Side-chain changes in a nanobody against a bacterial CYTH domain protein

The target is a CYTH domain-containing protein from a Rhodocyclaceae bacterium. The site is a largely helical surface, flanked by loops, that mixes arginines with nonpolar side chains.

Target sequence: MPIEIERKYLVQDANVVAGLGGDRIVQGYAVKERGHMSVRVRIFEDREAAFLTLKSPLQGLRRDEYEYPIPIDDARVMLTNHCNHRIVRKTRYQVFAHGQCFEIDVFDGVHRGLVIAELELRDEHQRVVRPHWLGEEVSDDRRYGNFSLALQERAHLLAVQGCSDGPGTRAGEFAA

Starting nanobody (VHH) sequence: EVQLVESGGGLVQAGGSLRLSCVASGITLDDGLNAWYRQPPGNERDWVATIIDDSPYYADSVKGRFTVSRDNAKNTLYLQMNSLEPEDTATYYCWDDTSEIWGQGTLVTVSS

Here is the predicted structure of the unmutated complex.
């Protein structure tokens, strides 16, 4: 059973990814409820690869993760029809600093301008050497979780477009 | 039976305060997306406030005056409305995004 242990940080200087090649990611959430496993679909657009990911609830920095490659056509249908617009788009870069490999996500859409670094740890007590571009740690801040970011995308859509079965809206500002 | 029931509306003078409640039954309000909307007389339904997890979001017209909150133990969404203006007169509706249901609404009338 694979275990994911990670820390999450804001990035102070987005120039850290300037000139690097990244992986474009589209991901959505089919199921997410407090206390239960989430179901996530993710496409790496540049590699044309897709994954189904089940994650246990976060416990400290730790969670269980089960990830399975799936046919990309299935992933496209699931993102379109079964995630209810709980979708996040981002470009992921890998940046090496102080013997540590950071995954740096540059978000698009309503989250344009948000840049988050993730560092996978071997254990919860691993010391992190902070490069100068690393900002505030947000590991415990649920607002920066990908599911919360996906819900903010859906909330913006509902506020702007007025779904017939959902909230009717006048264009309202919806700041992340 | 699954439903959302709003309460706390009424007649209030401009500058006054009201607190609206939306009690869910048959479903559990979780850390997902809940919202308040309002429909002024003779007009379309307008977005007022949204809460995702513990993070609130507001329409510009109510920022600084209204506060949305959710008490998961009581299965209740709240809207605290301060410094009410006649333009706030409307029927207020609760929305649960997970179940995609509306409440029946509660009327707020703000007199000048």
């Amino acid at each position: 059973m694979p275990i994911e242990i990670e820390r999450k940080y804001l990035v102070q200087d987005a120039n850290v990814v300037a000139g690097l090649g990244g992986d474009r990611i589209v991901q959505g959430y089919a199921v997410k409820e407090r206390g239960h496993m989430s179901v996530r679909v993710r496409i790496f657009e540049d590699r044309e690869a897709a994954f189904l990911t089940l994650k246990s609830p976060l416990q400290g920095l730790r969670r269980d993760e089960y990830e399975y490659p799936i046919p990309i056509d299935d992933a496209r249908v699931m993102l379109t029809n079964h995630c209810n617009h709980r979708i996040v788009r981002k470009t992921r870069y890998q940046v090496f600093a102080h013997g540590q490999c950071f995954e740096i996500d540059v978000f698009d859409g309503v989250h344009r301008g948000l840049v988050i670094a993730e560092l996978e740890l071997r254990d919860e007590h691993q010391r992190v050497v902070r490069p100068h571009w690393l900002g505030e740690e947000v590991s415990d801040d649920r607002r920066y979780g990908n599911f919360s970011l996906a819900l903010q995308e859906r909330a913006h859509l509902l506020a702007v477009q007025g779904c017939s079965d959902g909230p009717g809206t006048r264009a309202g500002e919806f700041a992340a | 039976e699954v439903q959302l029931v709003e309460s706390g509306g009424g007649l209030v003078q401009a500058g006054g305060s009201l607190r609206l409640s939306c009690v869910a039954s048959g479903i559990t309000l979780d850390d997902g997306l809940n919202a308040w909307y309002r429909q002024p007389p003779g007009n379309e339904r307008d977005w007022v406030a949204t809460i995702i997890d513990d993070s609130p979001y507001y329409a510009d017209s109510v920022k600084g005056r209204f506060t949305v909150s959710r008490d998961n133990a009581k299965n209740t969404l709240y809207l605290q409305m301060n410094s009410l203006e006649p333009e706030d007169t409307a029927t207020y509706y609760c929305w649960d995004d997970t179940s995609e249901i509306w409440g029946q609404g509660t009327l707020v009338t703000v007199s000048s």

Residues are numbered sequentially along each chain, without an antibody numbering scheme, and every change is in the binder. All structures and binding outcomes are computer predictions, and none is a measurement. Each variant is built on and compared with the running best, initially the starting design.

The first variant changes D to W at position 31 in CDR1 and T to V at position 50 in CDR2, and predicted binding is weaker. Binder D31 forms salt bridges with target R34 and R142, while T50 only grazes target A155 and F174. Tryptophan cannot supply that charge pairing, a plausible cost, but the variant has no reliable pose to examine.

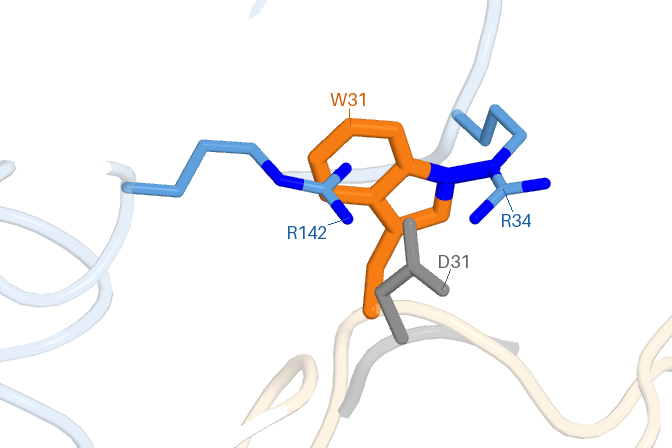
D to W at position 31 beside target R34 and R142, with the old side chain gray, the new one orange and target residues blue. Only one of the repeated predictions is pictured each time, with dashes for its possible hydrogen bonds; the discussion ignores those that don't recur across predictions.

Changing G to F at position 32 in CDR1 and Y to W at position 57 in CDR2 weakens predicted binding. The original glycine lightly touches target L151, and the tyrosine rests on target Q152 and F174. Both replacements add bulk, but no dependable pose emerges to show whether crowding is responsible.

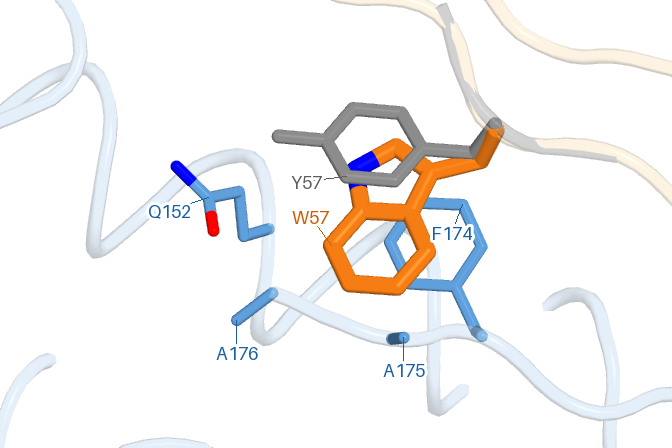
Y to W at position 57 near target Q152 and F174, with the variant laid onto the earlier pose.

With S to L at position 55 in CDR2, predicted binding is weaker. Serine lies against target R143, whereas leucine meets R142 in a shifted pose. The binder framework gains packing on target L158, A159 and G162, but binder D31 loses its salt bridge to R142 and Y57 leaves target F174. These losses may outweigh the gains.

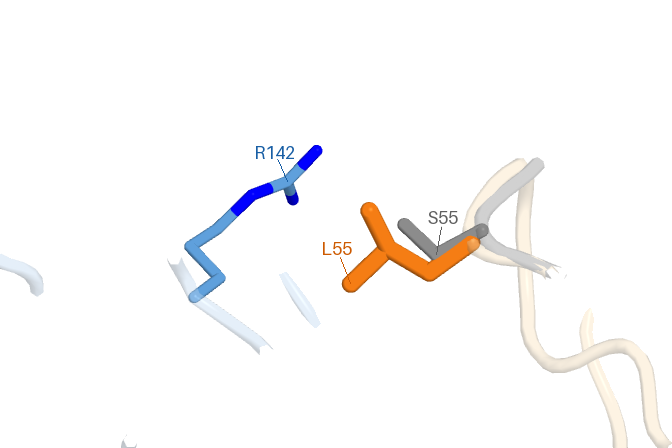
S to L at position 55 beside target R142, with the old binder laid onto the new pose.

A change of D to S at position 30 in CDR1 gives weaker predicted binding. The aspartate only brushes target E33, and the variant cannot be placed with confidence, so the contacts offer no explanation.

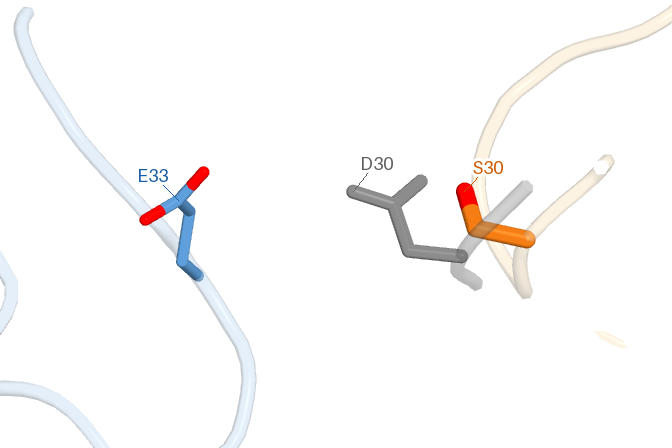
D to S at position 30 near target E33.

For Y to E at position 57, predicted binding is stronger. Glutamate gives up the tyrosine's packing on target Q152 and F174 and finds no stable partner. The pose shifts, bringing binder framework E44 against target S164, so the benefit may come from repositioning. This variant becomes the running best.

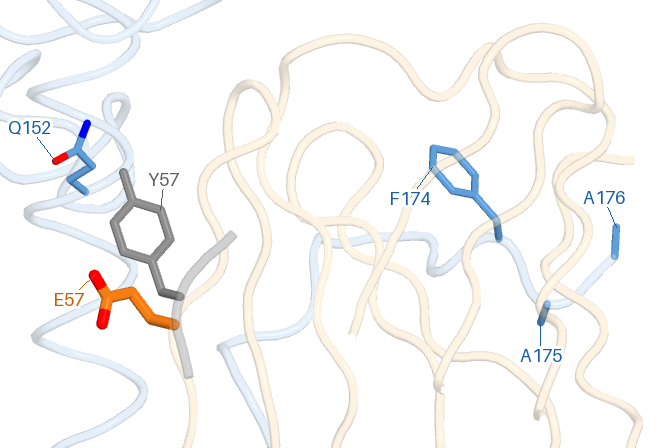
Y to E at position 57 with target Q152, F174, A175 and A176.

Combining D to G at position 30, I to V at position 52 in CDR2 and S to L at position 55 makes predicted binding much stronger. Position 30 drops the contact it had acquired with target R34. Valine keeps isoleucine's packing on target L151 and Q152, and leucine lies along target R143 and Q152, where serine only skimmed R143. Binder L33 gains target R154 and L158, and binder R45 makes a backbone hydrogen bond with target S164, although two other framework contacts go. Leucine alone was unfavorable earlier, so its value seems to depend on its surroundings. All three changes are carried forward.

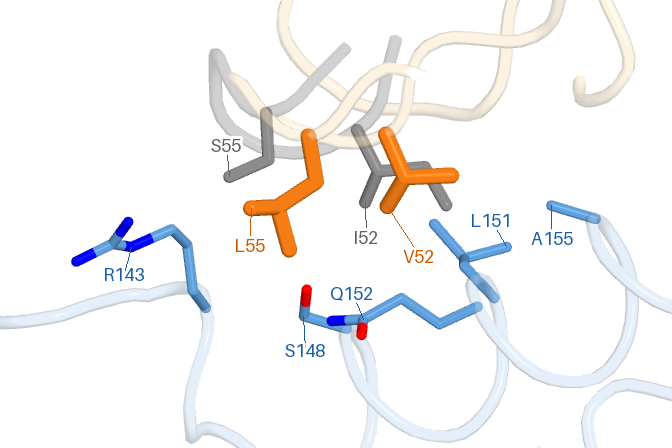
I to V at position 52 and S to L at position 55 with target R143, L151 and Q152.

Predicted binding is much weaker with G to H at position 32, T to D at position 50 and L to P at position 55. The old residues touch target L151, A155 and the R143 and Q152 pair, respectively, and the variant has no trustworthy pose. A charge facing alanine or a proline constraining CDR2 could each be costly.

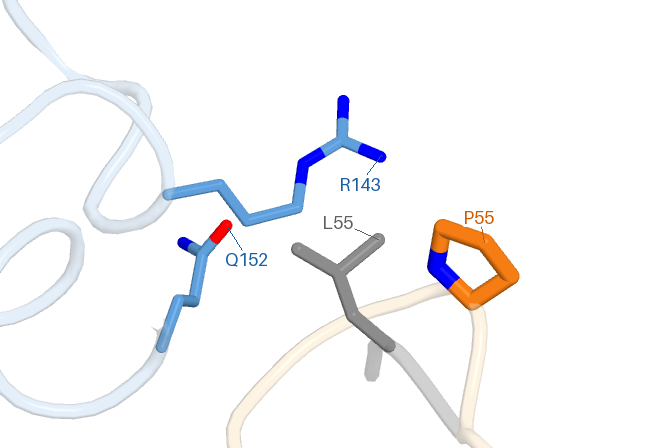
L to P at position 55 near target R143 and Q152, with the variant laid onto the earlier pose.

On its own, L to P at position 33 in CDR1 greatly weakens predicted binding. Leucine spans target R154, A155 and L158, while proline reaches only A155. Backbone hydrogen bonds from binder R45 and W47 to target S164 and G162 also disappear, and a new salt bridge between binder D53 and target R34 does not compensate. Leucine's nonpolar reach probably helps seat the binder.

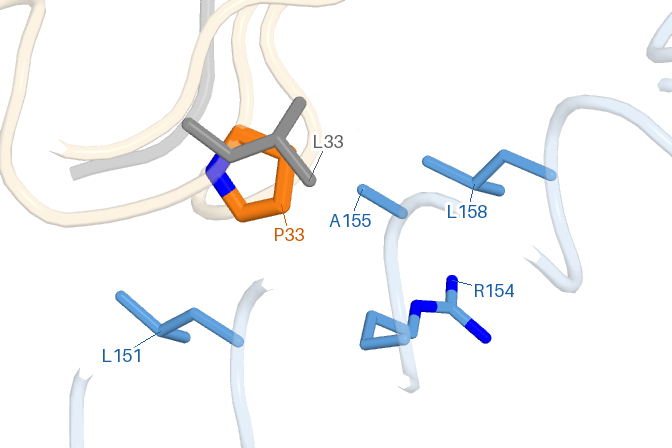
L to P at position 33 with target L151, R154, A155 and L158.

The next variant has D to Y at position 31, L to V at position 33 and T to W at position 50, and its predicted binding is far weaker. Tyrosine still touches target R34 but forfeits the salt bridge. Valine contacts target L151 and A155 while losing R154 and L158, and tryptophan adds target Q152 to threonine's contact with A155. The pose moves and both framework backbone hydrogen bonds break, which new packing elsewhere apparently cannot offset.

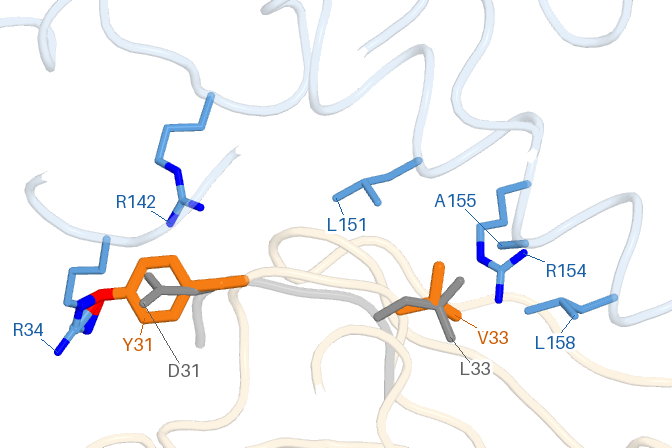
D to Y at position 31 and L to V at position 33 with target R34, R142, R154, A155 and L158.

Together, G to L at position 32, V to Y at position 52 and E to N at position 57 give weaker predicted binding. Leucine and tyrosine both reach target F147, with position 52 trading target Q152 for S148. Position 57 remains marginal. In the shifted pose, binder L33 loses target R154 and L158, suggesting that the added bulk displaces useful packing.

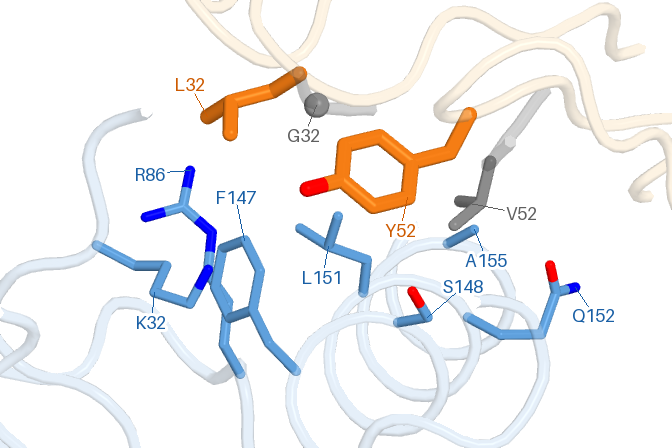
V to Y at position 52 and G to L at position 32 with target F147, S148, L151 and Q152.

Changing N to T at position 34 in CDR1, V to I at position 52 and T to S at position 98 in CDR3 leaves predicted binding much weaker. Positions 34 and 98 have no lasting target contact before or after, and isoleucine meets target L151 and Q152 as valine does. The pose nevertheless shifts, separating binder L33 from target L158 and binder W47 from target G162. The local contacts do not reveal why.

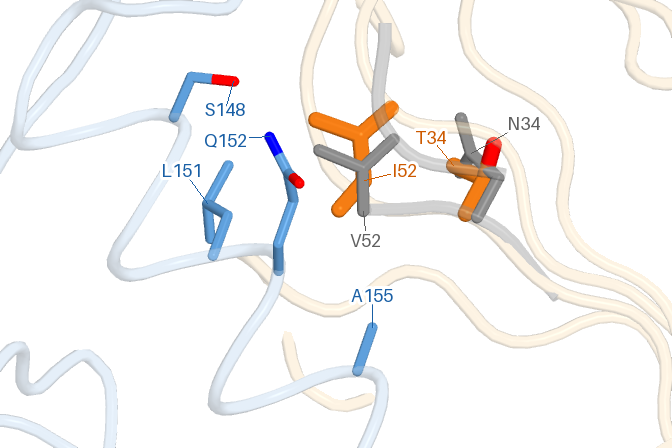
V to I at position 52 and N to T at position 34 with target L151, Q152 and A155.

With V to F at position 52 and L to M at position 55, predicted binding is again far weaker. Valine and leucine together cover target R143, L151 and Q152, whereas the variant yields no credible pose. Limited room at position 52 would fit every substitution tried there, although none is tested alone.

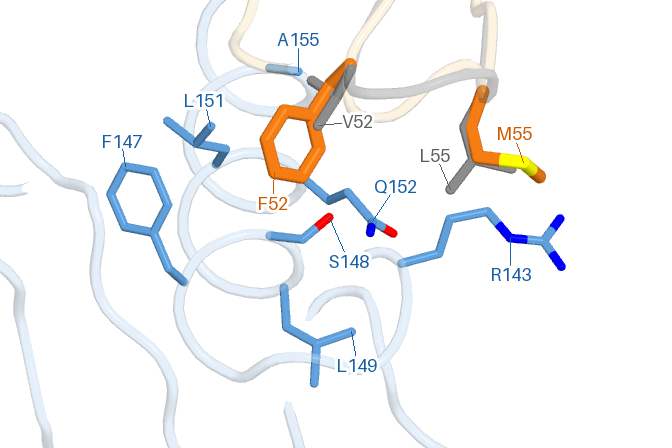
V to F at position 52 and L to M at position 55 near target R143, L151 and Q152, with the variant laid onto the earlier pose.

Changing E to Y at position 57 and T to L at position 98 strengthens predicted binding. The restored tyrosine packs against target A155 and H156, which glutamate only grazed, and so has different partners than at the start. Leucine reaches target R86 and F147, where threonine had no steady contact. Either added surface could contribute, and both changes enter the running best.

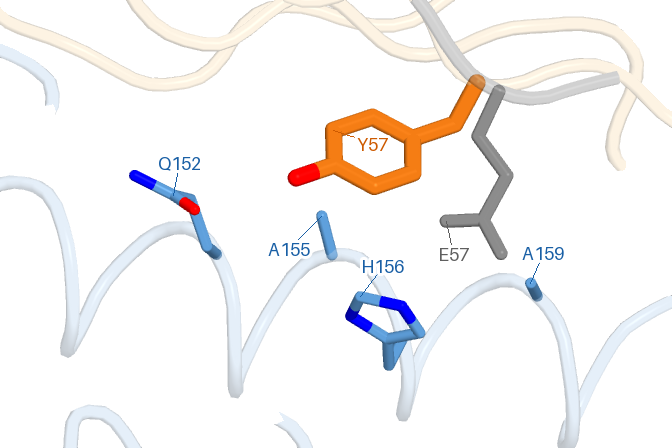
E to Y at position 57 with target Q152, A155, H156 and A159.

Predicted binding is essentially unchanged by T to P at position 28 in CDR1, T to S at position 50 and S to H at position 99 in CDR3. Proline sits more closely on target R34, and histidine adds a hydrogen bond to target E33. Serine loosens the contact with target A155, and binder L33 loses target L151. Gains and losses may cancel, and the changes are not kept.

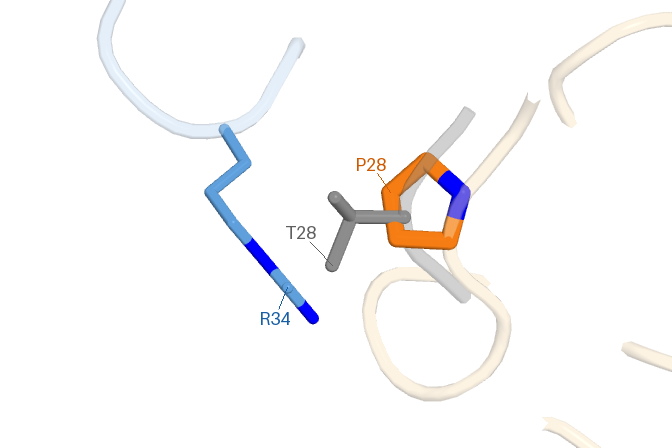
T to P at position 28 beside target R34.

A variant with D to F at position 31 and D to L at position 53 in CDR2 has much weaker predicted binding. Both aspartates form salt bridges with target R142, and D53 also hydrogen bonds to target S148. The replacements pack against the nearby arginines but can make neither kind of bond, suggesting that this patch prefers negative charge.

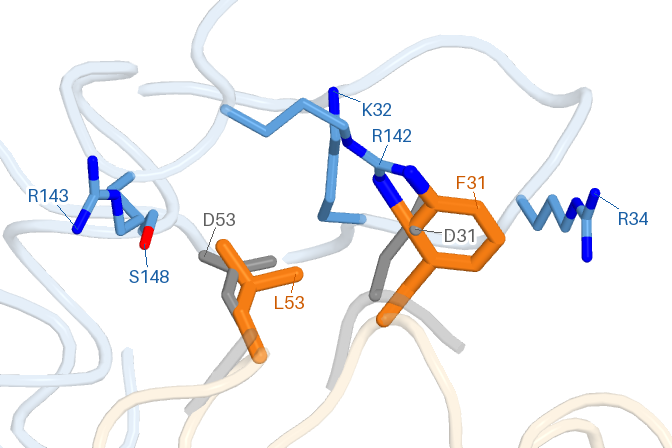
D to F at position 31 and D to L at position 53 with target R34, R142, R143 and S148.

For G to A at position 32 and D to K at position 96 in CDR3, predicted binding is far weaker. Alanine, like glycine, hardly touches target L151. Lysine forms a salt bridge with target E33 where aspartate had no steady partner, but binder W47 loses its hold on target G162. Added positive charge near an arginine-rich site, or lost glycine flexibility, may be responsible.

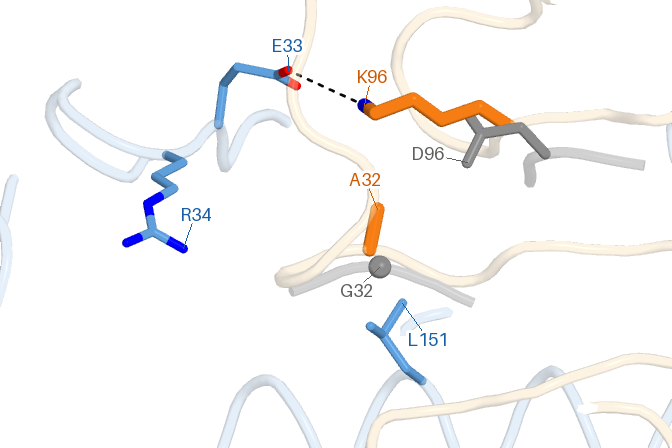
D to K at position 96 and G to A at position 32 with target E33, R34 and L151.

Changing T to V at position 50, D to E at position 54 in CDR2 and L to Q at position 55 makes predicted binding much weaker. Valine preserves the contact with target A155, while position 54 loses a slight touch on target R143. The polar glutamine abandons leucine's packing on target R143 and Q152, a likely cost, and the hydrogen bond from binder W47 to target G162 is also lost.

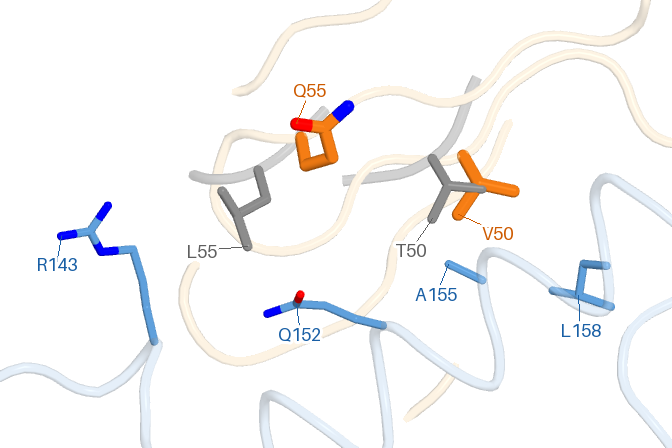
T to V at position 50 and L to Q at position 55 with target R143, Q152 and A155.

The overall best design differs from the start by D to G at position 30, I to V at position 52, S to L at position 55 and T to L at position 98, with tyrosine restored at position 57. Its modelled interface is confident, and its predicted binding is much stronger than that of the starting design.

Final sequence: EVQLVESGGGLVQAGGSLRLSCVASGITLGDGLNAWYRQPPGNERDWVATIVDDLPYYADSVKGRFTVSRDNAKNTLYLQMNSLEPEDTATYYCWDDLSEIWGQGTLVTVSS

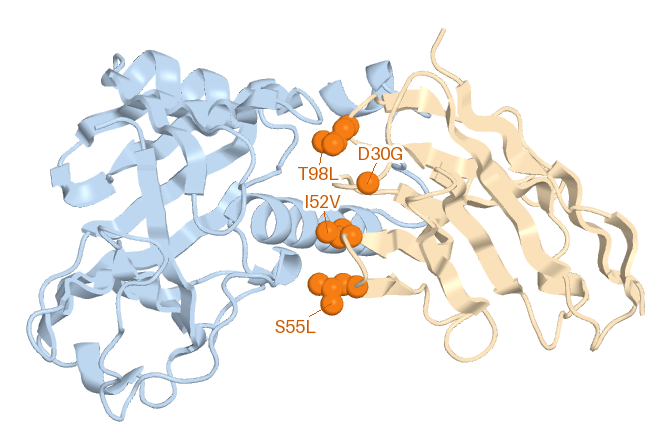
The final complex, with the target pale blue, the binder pale orange and side chains that differ from the start as orange spheres.

Against this target, the predictions favor nonpolar packing along the helical surface, bordered by acidic side chains. Leucine at binder position 33, the position most clearly supported by a single change, covers target L151, R154, A155 and L158. The favored binder combination also includes compact V52 on L151 and Q152, L55 on R143 and Q152, small T50 on A155, aromatic Y57 on A155 and H156, and L98 on R86 and F147. Binder D31 and D53 pair with target R142, and binder D97 with target R86 and R154. Binder Y37, W95 and W102 pack on target P167, while binder W47 makes a backbone hydrogen bond to target G162 that many variants with weaker predicted binding lose.

The predictions disfavor proline or valine at position 33, nonpolar or aromatic replacements for the aspartates at 31 and 53, any tested replacement for glycine at 32, side chains larger than valine at 52, and proline, methionine or glutamine at 55. Most of these preferences come from combined changes and remain tentative for any one position.